Engineer: The target is the flagellar FliJ protein from Eubacteriales.

Target sequence: MEDFKFRLQKVLDIRVKNEDENKIKYSKAQSEKRAVEKELEDLKLSYQKYSEAIHIEDGVERSIVSNYLSFVSNMIEKTDSELHEKEVLVNEARLELLNSQIERKSIEKLKENKYKLHKKEVDHKEQAINDEFGMYSYFRNVVQSL

Starting binder: DDDDDDIDDLLEALKEILEAFEKLKKKYDDPFVDEIIDLMKEQMDYYSDDDDDDDDDDDDDDDDYKKLIRKSIKKVIKFYKFLLEYIIEEKKQ

This is the structural model for those sequences.
């Protein structure tokens, strides 16, 4: 009889599902943060590029570039604020993932312990049965030899 | 009168649960209880601030971080309470 039933299997299944959901949330939060980081990098590169061009002496062209630089500067500030918000979300998702991993591991360790105790009980019963058969074989051989 | 649980109060609740697991360890020789105690101590060390001996005591400087920690500790307390109740009930049988 090697049937093993774990009383908390439904709890373990829920914890595995929660952990999987938190992995997805963390991956999504990281992806959103990386998208904002790329936008911020692109804006900073644009600002640097057109900052080098602002020394152009054509008044109309210089005015257009200056207005664009002001717009990009405002976008950099807004995007940097957005990046900080994404950083908070990433940190929250990471902490939730770590906690759910520990919870799942704790229930898995309980299951492993119960399985080991079950196996020890099964092995002990098998040894007792084998010892009985050995005794029967001995007595039968003795009787037949006489 | 908010439900503003202090982090220190939440950590004290975790310590009370840990003491209950340690009493279970003394009463029952169950390797699982030892494993849970080790995991709980490791998790409490994550929230614990052993190096927090600076005396600049001012700081509400990161309300978002403190909110995350309080929320996280409350979930951890619920989990270990469940696990403690499960083990106590199992041992009654």

Analyst: All structures and effects here are computed predictions, assessed at the binding interface rather than measured.

Engineer: What does Leu39Gln + Phe79Tyr do to the binder?

Analyst: Predicted binding is far weaker. Binder Leu39 lies against target Ser106 and Lys109, and Phe79 against target Glu103, Ser106 and Ile107. Both mutations add polar groups that may be costly to bury, but the variant cannot be placed reliably, so its contacts are unknown.

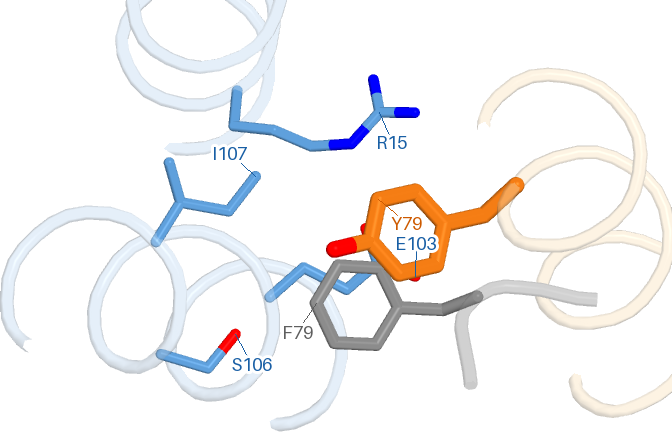
Phe79Tyr near target Glu103, Ser106 and Ile107, with the old side chain gray, the new one orange and target residues blue. Here and below, any dashes link polar atoms that lie close in one sampled model; some don't hold up in repeat predictions, and the text doesn't count them.

Engineer: And Phe32Tyr + Leu83Phe?

Analyst: The predicted effect is negative. Binder Phe32 covers target Lys109, Leu110 and Asn113, while Leu83 only grazes target Ile107. Both replacements are larger and might crowd the interface, though the pose is too uncertain to tell.

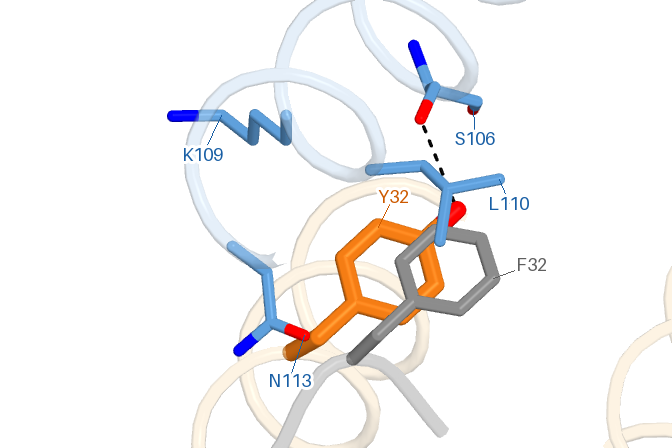
Phe32Tyr beside target Lys109, Leu110 and Asn113.

Engineer: How does Asp64Ser + Leu83Ile compare?

Analyst: It is inferior by the score. Binder position 64 has no consistent contact either way, and Ile83 brushes target Ile107 as leucine does. Elsewhere, target Lys109 loses its salt bridge with binder Glu35 and its contact with Leu39. The mutated sites themselves offer no explanation.

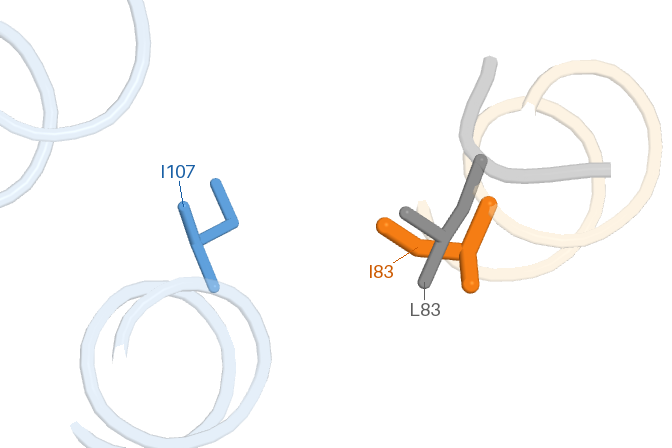
Leu83Ile next to target Ile107.

Engineer: What about Ser72Gly + Phe82Glu?

Analyst: Predicted affinity falls sharply, leaving no dependable pose. Binder Ser72 touches target Leu95 and hydrogen-bonds to Asn99, and binder Phe82 rests on target Leu8. Glycine removes the hydroxyl and tends to loosen helices, while glutamate brings charge to a hydrophobic contact. Either could be responsible.

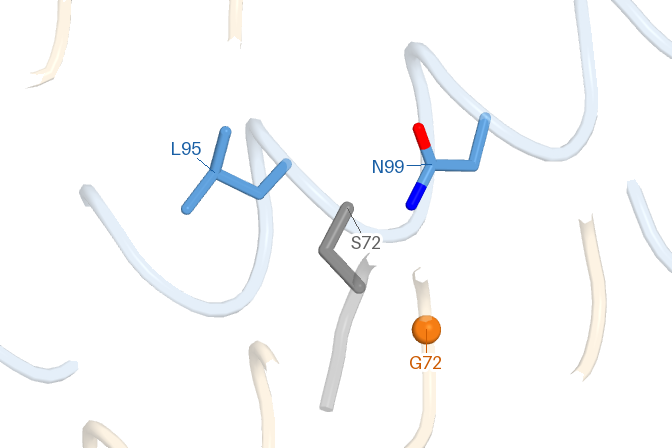
Ser72Gly with target Leu95 and Asn99.

Engineer: What happens with Leu68Val + Tyr86Phe?

Analyst: Predicted binding is essentially unchanged, so the starting design remains the incumbent. Binder Val68 still meets target Glu92, and Phe86 keeps target Leu8 and Leu110, suggesting the hydroxyl is dispensable. Binder Asp61 gains a hydrogen bond to target His84 and binder Tyr65 reaches target Asn91, but binder Glu35 loses its salt bridge.

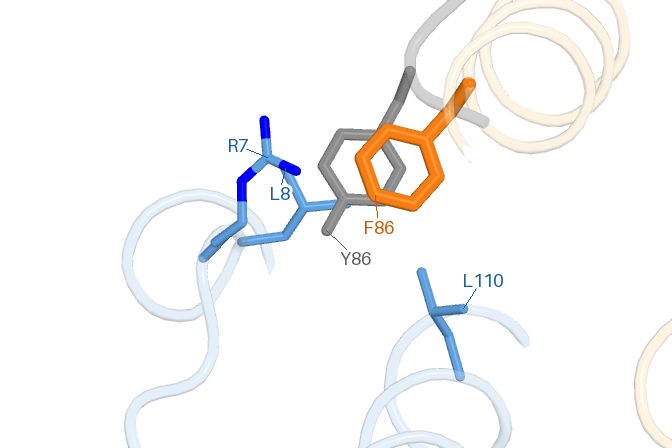
Tyr86Phe among target Arg7, Leu8 and Leu110.

Engineer: And Tyr46Pro + Lys71Tyr + Tyr86Ile?

Analyst: The predicted effect is strongly negative, and the placement is unreliable. Proline probably disrupts the binder's second helix, where Tyr46 touches target Leu95. Binder Tyr71 cannot reproduce lysine's salt bridge to target Glu92, and Ile86 lacks the ring that spans target Leu8 and Leu110. Their effects cannot be separated.

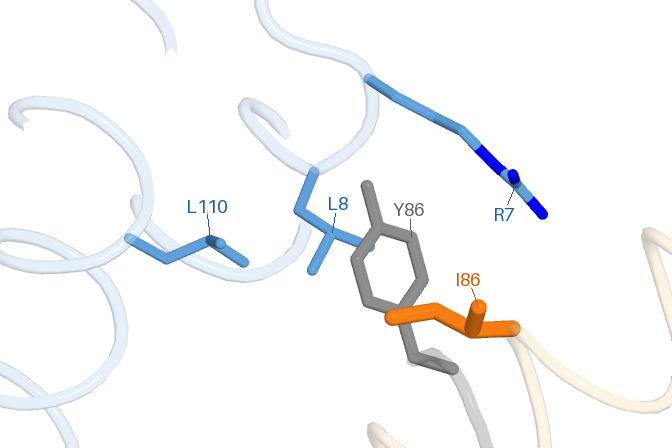
Tyr86Ile, overlaid on the earlier design's pose, with target Arg7, Leu8 and Leu110.

Engineer: Where does Tyr86Gln + Glu90Lys land?

Analyst: It is predicted to bind much more weakly. Binder Tyr86 gives up its ring beside the target's leucines, and Glu90, salt-bridged to target Lys114, reverses charge. Lost packing and repulsion are plausible causes, with no trustworthy pose to confirm them.

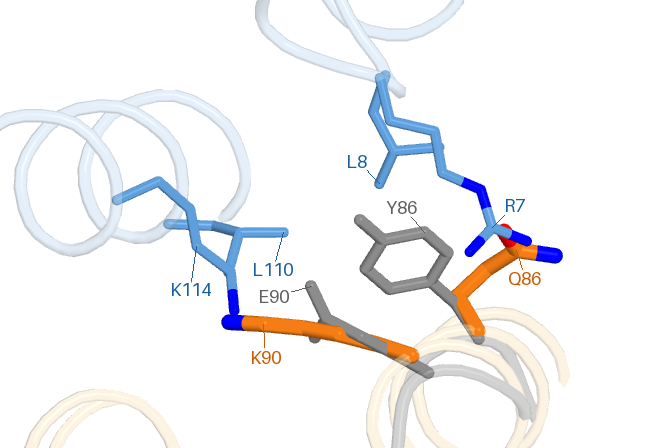
Tyr86Gln + Glu90Lys, overlaid on the earlier design's pose, with target Arg7, Leu8, Leu110 and Lys114.

Engineer: What does Leu68Asn + Val76His give?

Analyst: Predicted affinity drops steeply, and the docking becomes uncertain. Binder Leu68 leans on target Glu92, while Val76 just reaches target Asn99. Asparagine offers less hydrophobic surface, and histidine may be too bulky or polar for its spot.

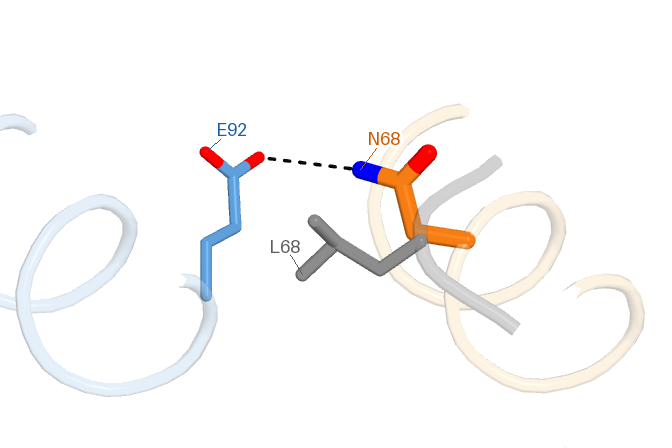
Leu68Asn beside target Glu92.

Engineer: How about Tyr46Leu + Tyr47Trp?

Analyst: Predicted binding is weaker. Binder Tyr46 contacts target Leu95, and binder Tyr47 hydrogen-bonds to target Asn99. Tryptophan may be unable to reproduce that bond's geometry, but the complex is too poorly defined to single out either mutation.

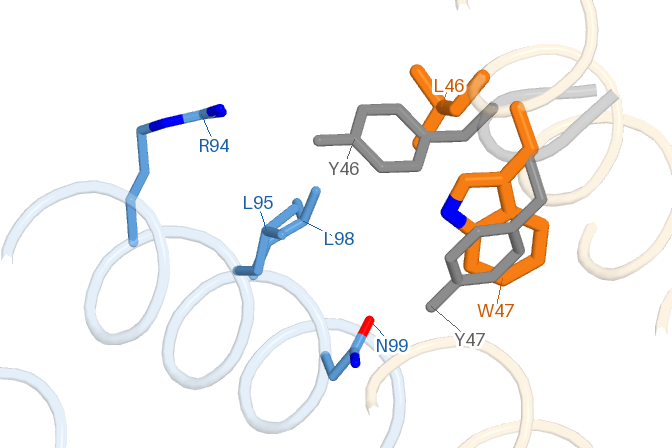
Tyr46Leu + Tyr47Trp facing target Arg94, Leu95, Leu98 and Asn99.

Engineer: And Gln43Met + Leu68Val?

Analyst: This variant is inferior by the score and has no settled pose. Binder Gln43 touches target Ile102 and hydrogen-bonds to Asn99, a bond methionine is ill suited to replace. Leu68Val appeared in a neutral pair, so suspicion leans toward Gln43Met, without proof.

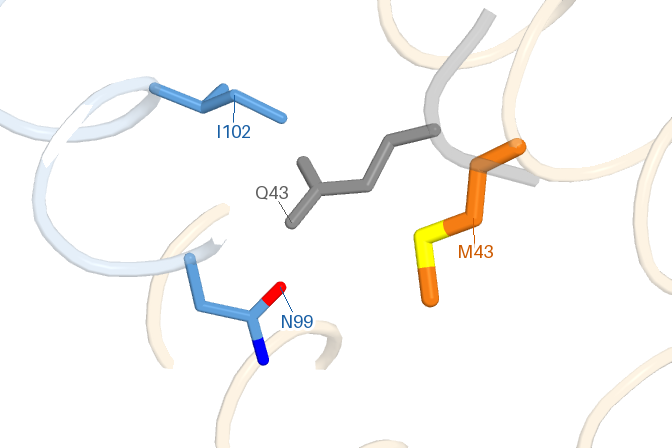
Gln43Met, overlaid on the earlier design's pose, with target Asn99 and Ile102.

Engineer: What comes of Ser72Tyr + Tyr86Ile?

Analyst: Predicted affinity falls. A large ring replaces the binder's small serine against target Leu95 and Asn99, while position 86 loses its ring beside target Leu8 and Leu110. Crowding at one site or a gap at the other could account for it, though neither can be modelled with confidence.

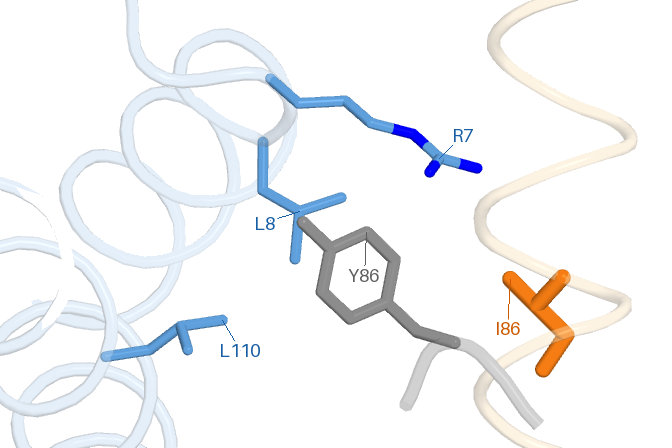
Tyr86Ile, superimposed on the earlier design's pose, near target Arg7, Leu8 and Leu110.

Engineer: What about Ile36Met + Phe79Tyr?

Analyst: The predicted effect is negative, with an uncertain pose. Binder Ile36 and Phe79 both rest against target Ser106. Both variants containing Tyr79 fare poorly, hinting that its hydroxyl is unwelcome, but each carries another mutation.

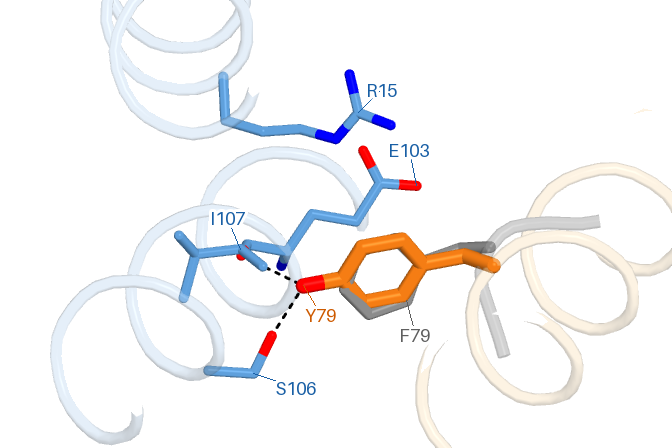
Phe79Tyr with target Glu103, Ser106 and Ile107.

Engineer: How does Leu39Phe + Lys75Glu + Glu90Ala fare?

Analyst: Predicted binding is much weaker, and no clear arrangement emerges. The mutations remove the charges behind binder Lys75's salt bridge to target Glu96 and binder Glu90's to target Lys114, and Glu75 may be repelled. Binder Phe39 could also crowd target Ser106 and Lys109.

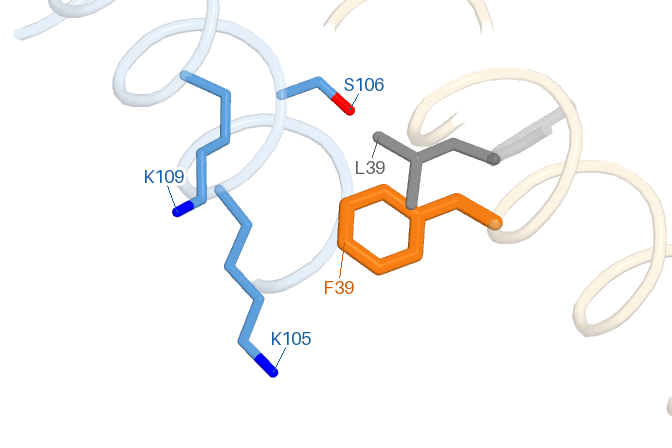
Leu39Phe against target Lys105, Ser106 and Lys109.

Engineer: And Ile36Val + Leu83Tyr?

Analyst: It is predicted to bind more weakly. Valine shortens the binder side chain touching target Ser106, and tyrosine enlarges the one near target Ile107. The new contacts are uncertain, but all three replacements of binder Leu83 occur in poorer variants, so leucine's shape may matter.

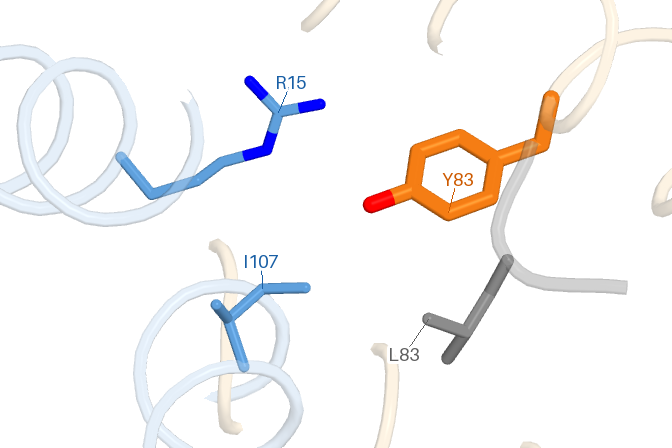
Leu83Tyr, overlaid on the earlier design's pose, with target Arg15 and Ile107.

Engineer: What does Tyr46Glu + Leu68Val do?

Analyst: Predicted affinity rises, and this becomes the incumbent. Binder position 46 trades its contact with target Leu95 for a salt bridge to Arg94 and packing against Leu98. Glutamate suits both, offering a charged tip on a short hydrocarbon stem. Binder Val68 retains target Glu92, while binder Asp64 and Tyr65 gain target Val88 and Asn91, respectively. The salt bridge is a plausible source of the gain, although Tyr46Glu is never tested alone.

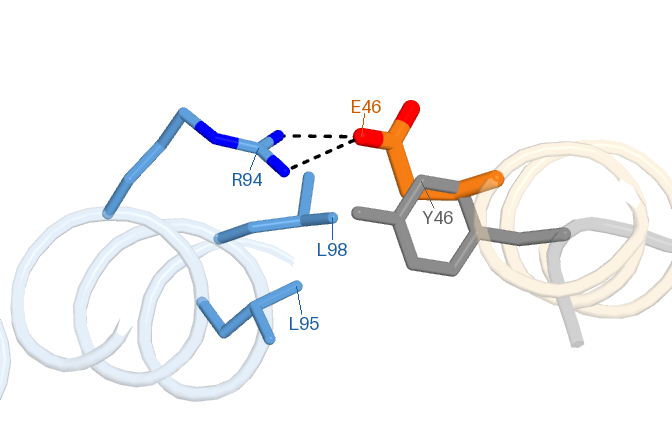
Tyr46Glu with target Arg94, Leu95 and Leu98.

Engineer: On that background, what about Leu24Tyr + Phe32Asn + Tyr65Asn?

Analyst: The predicted effect is positive, and the new incumbent takes all three. Binder Asn32 gives up target Lys109 but keeps Leu110 and Asn113, adding an amide hydrogen bond to the latter. Binder Asn65 only skims target Val88 and Asn91, where tyrosine lay against Asn91, and position 24 has no lasting target contact before or after.

The pose also shifts, bringing binder Ile36 and Leu83 onto target Leu110, and binder Val76 onto target Asn99. That reseating may matter as much as any one side chain.

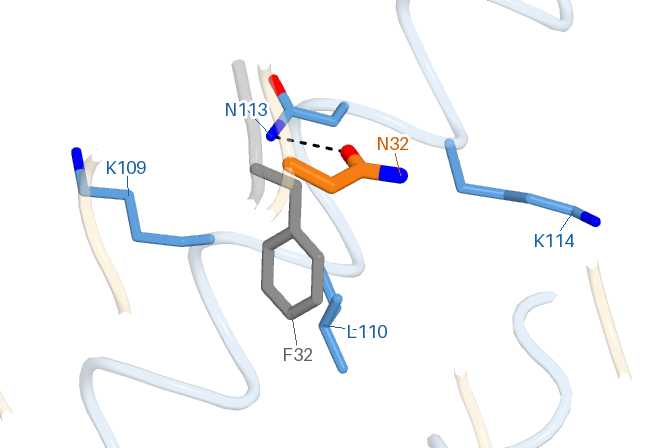
Phe32Asn, with the old binder laid onto the new pose, near target Lys109, Leu110, Asn113 and Lys114.

Engineer: And Ile69Leu + Val76Ala?

Analyst: It is predicted to bind more tightly than the incumbent, and both mutations are kept. Binder Leu69 settles against target Leu95, which isoleucine only brushed, while Ala76 has less contact with target Asn99 than valine did. Binder Leu39 gains target Ile102, and binder Gln43 and Tyr47 gain target Leu98, although Gln43 loses its hydrogen bond to target Asn99. Leucine's shape and alanine's smaller size may together let the helices nest better.

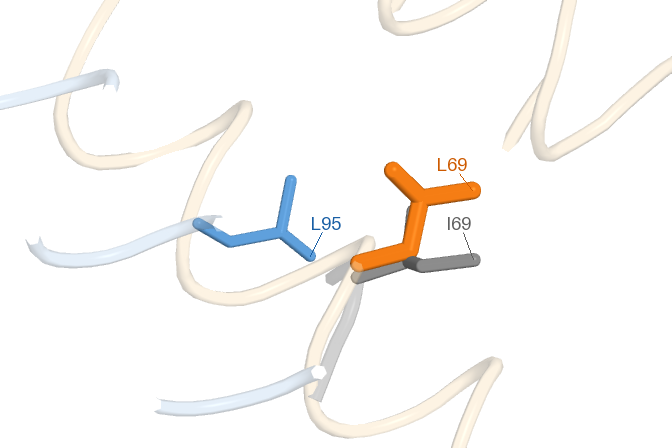
Ile69Leu against target Leu95.

Engineer: Which design is best overall?

Analyst: That one, with Leu24Tyr + Phe32Asn + Tyr46Glu + Tyr65Asn + Leu68Val + Ile69Leu + Val76Ala. Its predicted binding is far stronger than the starting design's, and its interface is confidently modelled.

Final binder: DDDDDDIDDLLEALKEILEAFEKYKKKYDDPNVDEIIDLMKEQMDEYSDDDDDDDDDDDDDDDDNKKVLRKSIKKAIKFYKFLLEYIIEEKKQ

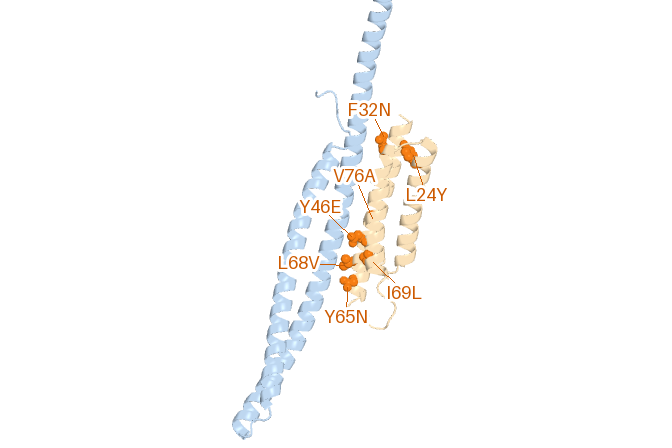
The final complex, with the target pale blue, the binder pale orange and side chains that differ from the start as orange spheres.

Engineer: So what does this target want from a binder?

Analyst: The predictions favor hydrophobic coverage along the target helix by the binder's second and third helices. Binder Leu69 covers target Leu95, Leu39 and Tyr80 meet target Ile102, and Phe79 meets target Ile107. Binder Leu83, Tyr86 and Ile87 gather around target Leu110, with aromatic rings at binder positions 82 and 86 against target Leu8.

They also favor matched polar partners. Binder Tyr47 and the small Ser72 hydrogen-bond to target Asn99, and binder Asn65 to target Asn91. Acidic side chains answer the target's positive charges: binder Glu46 and Asp50 pair with target Arg94, Glu35 with target Lys109, and Glu90 with target Arg7 and Lys114.

Since the mutations come in groups, the cautions are inferences. The predictions argue against proline or glycine in the contacting helices, extra bulk at binder positions 39, 72, 76 and 83, added polarity at 79 and 82, and losing the ring at 86 or the acid at 90.